Biochemist: The target is a DUF2185 domain-containing protein from Silvimonas: MASSENQNNEQLDAKYSAHCIVSNRVLKDGARVGFLYREAADRDDDSGWCITAGDESQDYMDDVTNVSYVTLSAVLKCDSTIMNLLDSEVGAEYVRVGSSALFVRA

The starting nanobody, numbered sequentially, is: QVQLQESGGGLVQAGGSLRLSCAASGNIYGIGSMGWYRQAPGKEREFVAGIRLGGFERYADSVKGRFTISRDNAKNTVYLQMNSLKPEDTAVYYCAVYARTPGQPGVWRRYWGQGTQVTVSS

Structural biologist: Every structure here, and every gain, loss or tie in binding, is computed rather than measured.

Biochemist: The first trial makes Phe56Asp in the binder's CDR2 and Gly106Glu in CDR3. Phe56 rests on target Ile21, and Gly106 grazes target Val95. Is binding tighter or looser?

Structural biologist: Neither; predicted affinity is about the same, so the start remains the parent. Asp56 keeps that contact and forms a salt bridge with target Arg43, while Glu106 meets target Gly54. Lost CDR1 hydrogen bonds may offset these gains.

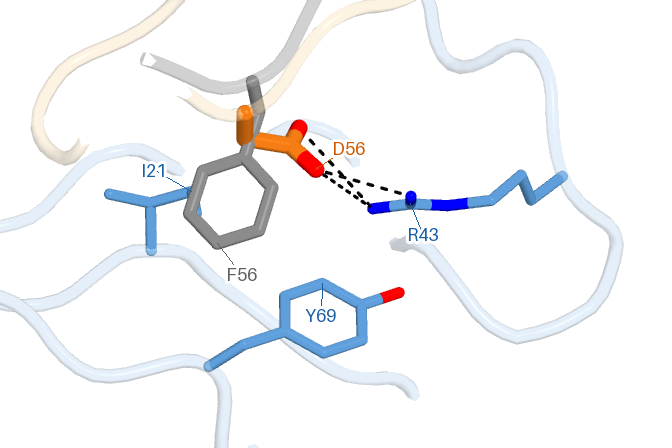
Phe56Asp near target Ile21, Arg43 and Tyr69, with the old side chain gray, the new one orange and target residues blue. Each close-up shows one of several predicted models, with close polar atoms joined by dashes; a bond that most other predictions lack is treated as absent in the text.

Biochemist: How does Gly32Ala with Gly106Leu compare? Gly32, in CDR1, only brushes target Tyr37, as Gly106 does target Val95.

Structural biologist: It is predicted to outperform the parent, and replaces it. Ala32 packs against target Tyr37, and binder Leu53 gains target Cys50 and Thr52, while Leu106 hardly engages. A methyl against the aromatic ring plausibly helps, though neither mutation is tested alone.

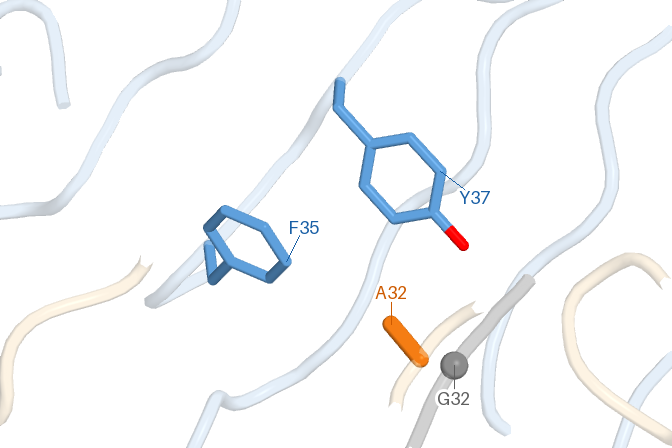
Gly32Ala beside target Phe35 and Tyr37.

Biochemist: Describe binding with Ala32Trp and Trp108Val, where the old residues lie against target Tyr37 and Phe35, respectively.

Structural biologist: It is modelled to bind much like the parent, which stays. Trp32 additionally reaches target Thr52 and Met61, and Val108 retains target Phe35. Losing binder Gly54's backbone hydrogen bond to target Met61 may cancel the extra packing.

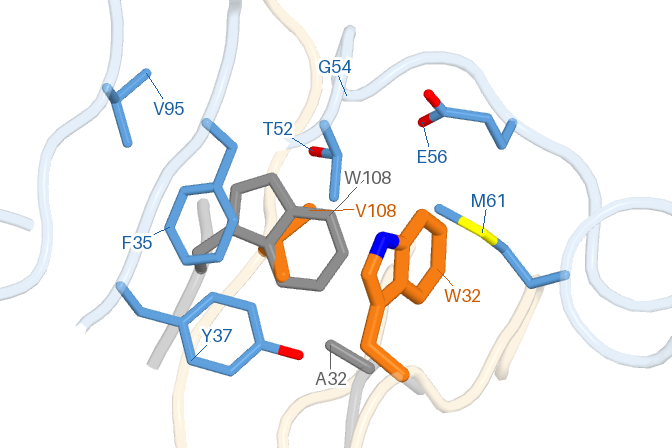
Ala32Trp and Trp108Val with target Phe35, Tyr37, Thr52 and Met61.

Biochemist: Next come Gly30Tyr and Arg58Gln. Gly30 skims target Gln58; binder Arg58 makes salt bridges with target Glu39 and Asp42 and bonds to Ala40's backbone. Tighter or looser?

Structural biologist: Looser, by prediction. Tyr30 meets target Gln58 and Met61, and the new glutamine keeps the backbone bond. Both salt bridges go, however, as does binder Arg52's to target Glu39, suggesting this acidic loop prefers positive partners.

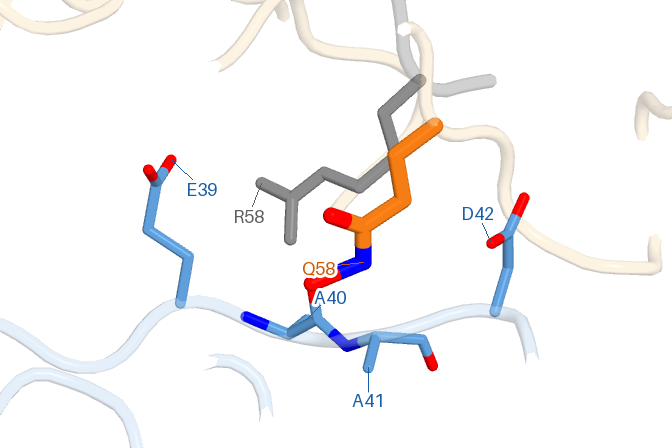
Arg58Gln beside target Glu39, Ala40, Ala41 and Asp42.

Biochemist: How does Leu53Lys with Phe56Pro compare? Leu53 nestles among target Ile21, Cys50, Thr52, Met61 and Val67; Phe56 covers target Ile21, Val64 and Val67.

Structural biologist: It falls far short in predicted affinity, with no reliable binding arrangement. Burying a charge in that hydrophobic patch could be costly, and proline could distort CDR2.

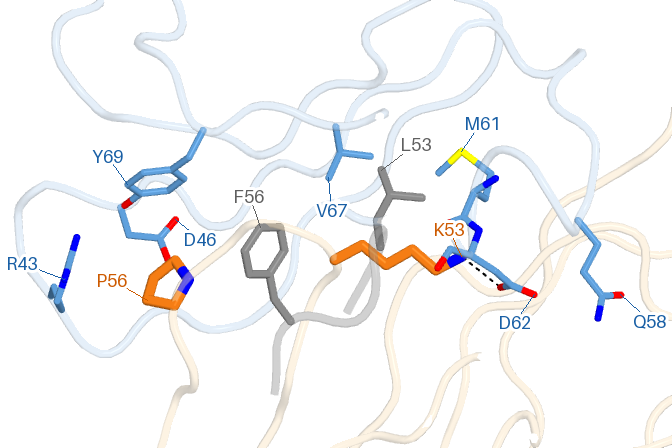
Leu53Lys and Phe56Pro with target Met61, Val67 and Tyr69.

Biochemist: Describe Gly30Phe with Ser33Ala. Gly30 lightly touches target Gln58, and Ser33 grazes target Tyr37 and Glu39.

Structural biologist: It is expected to bind more weakly. Phe30 lies against target Gln58 and Met61, while Ala33 scarcely reaches target Glu39. These contacts don't explain the loss.

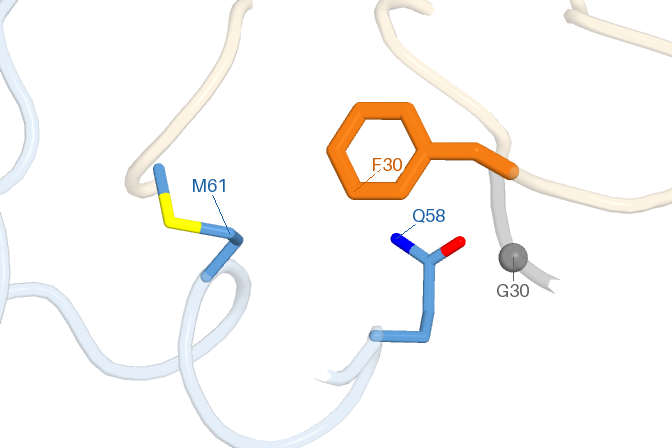
Gly30Phe near target Gln58 and Met61.

Biochemist: Ser33Lys and Leu53Phe replace that same serine and the leucine in the hydrophobic patch. Tighter or looser?

Structural biologist: Looser in the model, although Lys33 pairs with target Glu39 and Phe53 adds target Tyr37. Hydrogen bonds to target Ala40 and Asp62 disappear, so the added bulk may shift the binder.

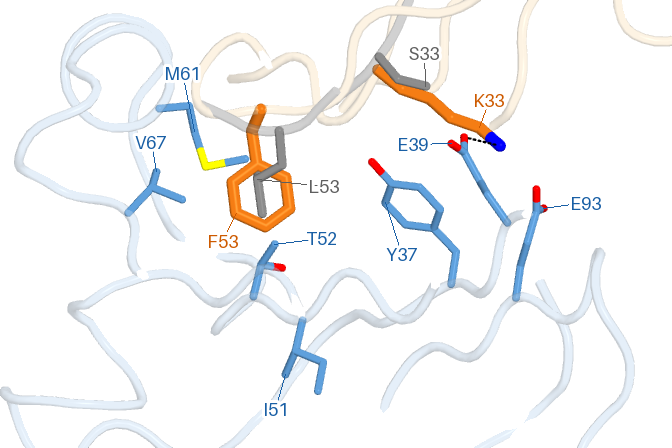
Ser33Lys and Leu53Phe with target Tyr37, Glu39, Thr52 and Met61.

Biochemist: How does Arg52Leu with Arg58Tyr compare? Both arginines pair with target Glu39 and Asp42, and Arg52 also with target Asp46.

Structural biologist: Its computed affinity falls far below the parent's, and no dependable complex emerges. Removing both positive charges probably leaves the acidic loop without partners.

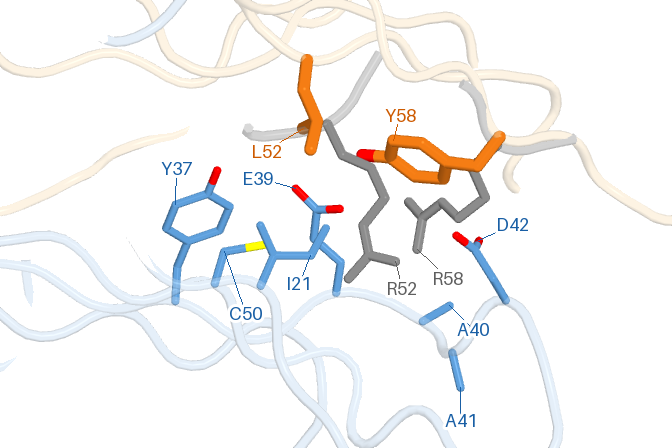
Arg52Leu and Arg58Tyr, laid onto the parent's pose, near target Ile21, Glu39 and Asp42.

Biochemist: Describe Gly54Trp with Arg58Ile. Binder Gly54 bonds backbone to backbone with target Met61, and Arg58 holds the acidic loop.

Structural biologist: Predicted binding is far weaker, with no trustworthy placement. Tryptophan may not fit where glycine approaches so closely, and isoleucine cannot make salt bridges.

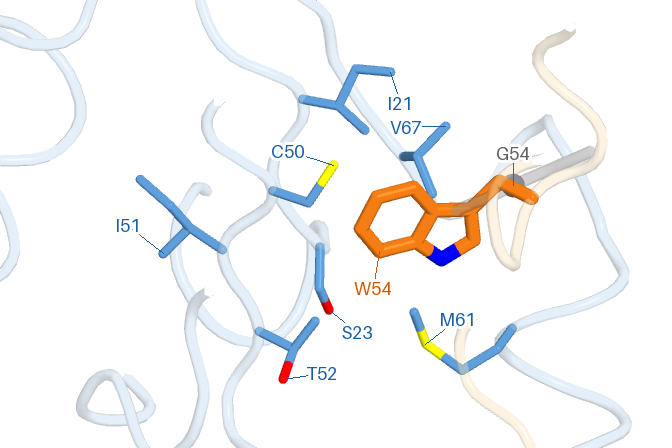
Gly54Trp with target Ile21, Thr52, Met61 and Val67.

Biochemist: Ala32Met and Trp108Phe change the residues resting on target Tyr37 and Phe35. Tighter or looser?

Structural biologist: Neither; modelled affinity roughly matches the parent, which is kept. Met32 spans both rings and Phe108 retains target Phe35, but binder Leu53 loses some packing. Both mutated positions seem to tolerate several hydrophobic shapes.

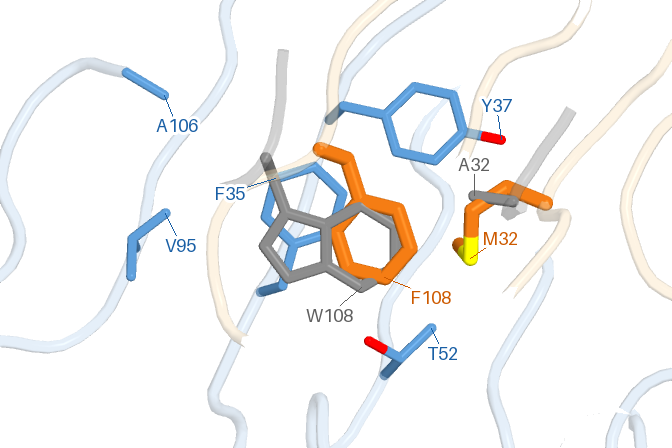
Ala32Met and Trp108Phe with target Phe35, Tyr37 and Val95.

Biochemist: How does Ser33Asn with Phe56Leu compare? Ser33 just reaches target Tyr37 and Glu39, and Phe56 contacts target Ile21, Val64 and Val67.

Structural biologist: It is predicted to outperform the parent by far, and becomes the new parent. Asn33 packs against target Tyr37, Leu56 keeps only target Val64, and binder Leu53 gains target Val22. The smaller leucine may let CDR2 settle better, but the credit belongs to the pair.

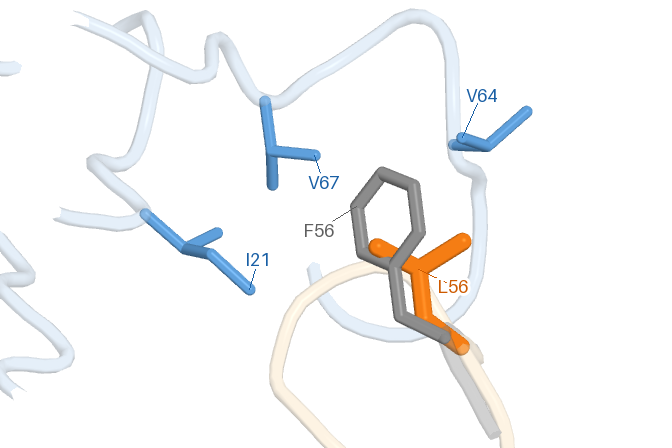
Phe56Leu beside target Ile21, Val64 and Val67.

Biochemist: Describe Leu56Ile with Arg110Tyr. Leu56 touches target Val64, while Arg110 has no stable target partner.

Structural biologist: It is computed to bind far more weakly. No convincing pose emerges, so contacts cannot explain why.

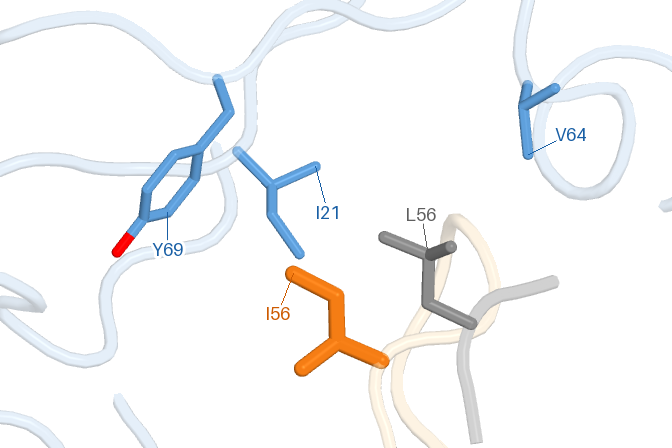
Leu56Ile with target Ile21, Val64 and Tyr69.

Biochemist: Now Leu56Ile, again at target Val64, comes with Arg109Gly, replacing another arginine without lasting target contact. Tighter or looser?

Structural biologist: Looser, the prediction says. Ile56 still meets target Val64, but binder Leu106 and Trp108 lose interactions with target Gly54. Glycine may loosen CDR3, or isoleucine's branching may fit less well.

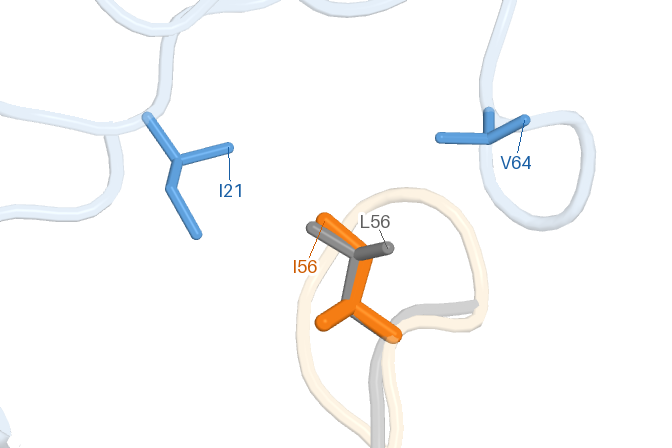
Leu56Ile beside target Ile21 and Val64.

Biochemist: How does Tyr98Ile with Arg110Tyr compare? Arg110 is unengaged, whereas Tyr98 packs against target Phe35, Tyr37 and Glu93, hydrogen bonding to the last.

Structural biologist: It falls far short in modelled affinity. Ile98 keeps the aromatic contacts but lacks the bonding hydroxyl, and Tyr110 leans on target Glu93. The lost bond may matter, though both variants carrying Arg110Tyr fare very poorly.

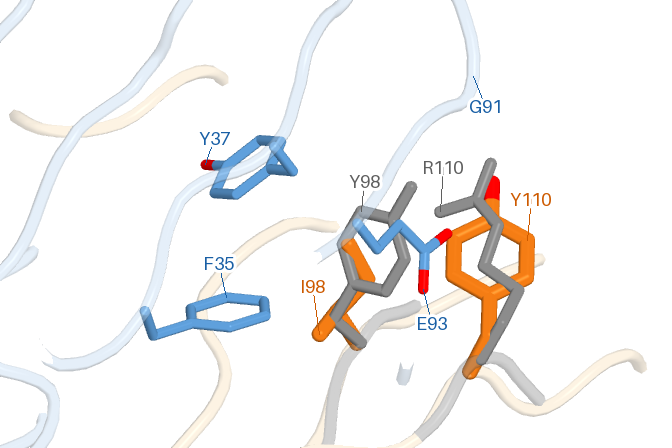
Tyr98Ile and Arg110Tyr with target Phe35, Tyr37 and Glu93.

Biochemist: Describe Arg52Lys with Arg58Val. In this parent, Arg52 pairs with target Glu39 and Asp46, and Arg58 bonds to target Ala40's backbone.

Structural biologist: Expected binding is far weaker. Lys52 keeps only the Asp46 salt bridge, and Val58 touches target Asp42 without the backbone bond. Arginine's reach and multiple hydrogen bond donors may matter beyond its charge.

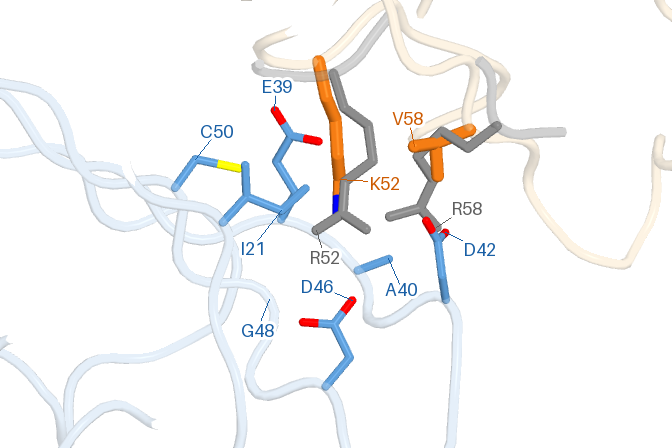
Arg52Lys and Arg58Val with target Glu39, Ala40, Asp42 and Asp46.

Biochemist: Take Gly30Arg and Ala32Tyr. Gly30 brushes target Gln58 and Met61, and Ala32 sits on target Tyr37. Tighter or looser?

Structural biologist: Far looser, by prediction. Arg30 bonds to target Glu56's backbone and Tyr32 adds target Phe35, but binder Asn33 and Leu53 lose their packing with target Tyr37 and Val22. The large side chains may displace better contacts.

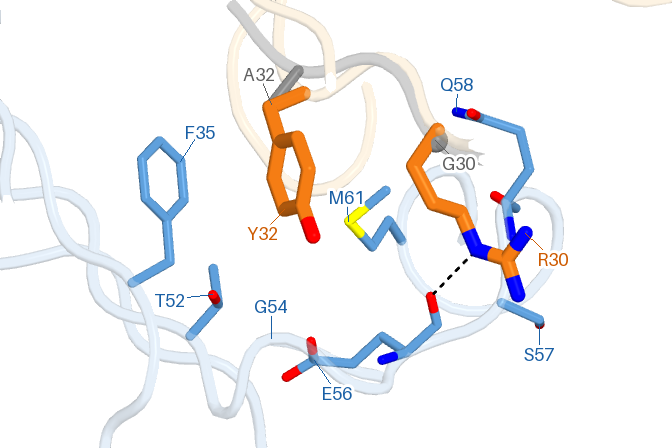
Gly30Arg and Ala32Tyr with target Phe35, Glu56, Gln58 and Met61.

Biochemist: How does Arg58Pro with Arg110Gln compare? Of these arginines, only Arg58 has a steady partner, target Ala40.

Structural biologist: Its predicted affinity is far lower, and its placement is uncertain. Proline cannot donate arginine's hydrogen bond and may strain the backbone; the glutamine's share is unknown.

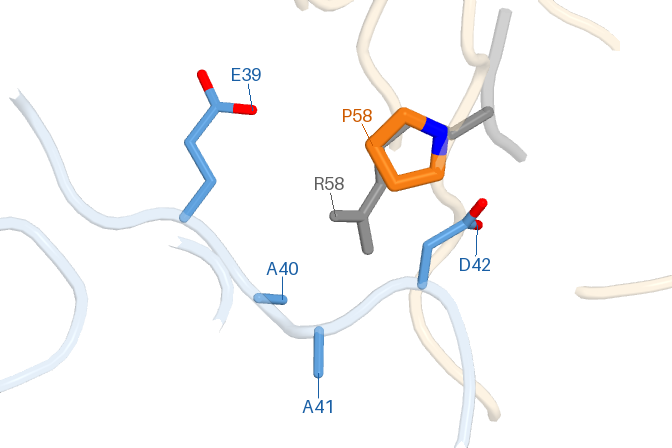
Arg58Pro near target Glu39, Ala40, Ala41 and Asp42.

Biochemist: Describe Arg58Asn with Leu106Pro. Arg58 holds target Ala40, and Leu106 rests against target Gly54.

Structural biologist: It is modelled to bind far more weakly. Asn58 keeps the backbone bond without the packing, Pro106 makes no lasting contact, and binder Gly54 loses its backbone bond to target Val64. Lost charge or a reshaped CDR3 could be responsible.

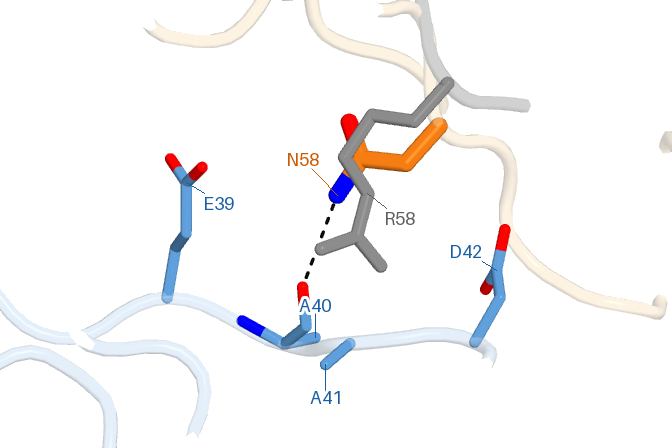
Arg58Asn near target Glu39, Ala40, Ala41 and Asp42.

Biochemist: Which design is best overall?

Structural biologist: The one carrying Gly32Ala, Ser33Asn, Phe56Leu and Gly106Leu. It is predicted to bind far better than the start, with moderate confidence in its interface: QVQLQESGGGLVQAGGSLRLSCAASGNIYGIANMGWYRQAPGKEREFVAGIRLGGLERYADSVKGRFTISRDNAKNTVYLQMNSLKPEDTAVYYCAVYARTPGQPLVWRRYWGQGTQVTVSS

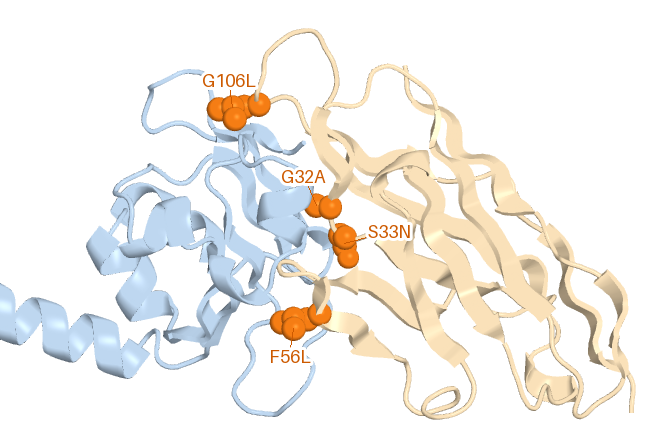
The final complex, with the target pale blue, the binder pale orange and side chains that differ from the start as orange spheres.

Biochemist: What does this target want from a binder?

Structural biologist: The predictions favor arginines at binder positions 52 and 58, facing the acidic loop, and leucines at 53 and 56 on the hydrophobic patch. Glycine at 54 suits backbone bonding to target Met61 and Val64. Around target Phe35 and Tyr37, they favor binder Ala32, Asn33, a hydrophobic residue at 108, and Tyr98, which also bonds to target Glu93.

Because mutations come in pairs, individual preferences are inferences. Still, the predictions discourage replacing either CDR2 arginine, adding bulk at binder position 30, putting charge or a larger ring at 53, and introducing prolines at the interface. They also suggest keeping binder Arg109 and Arg110, despite their lack of steady contacts. Extra contacts tend not to pay when they cost existing ones.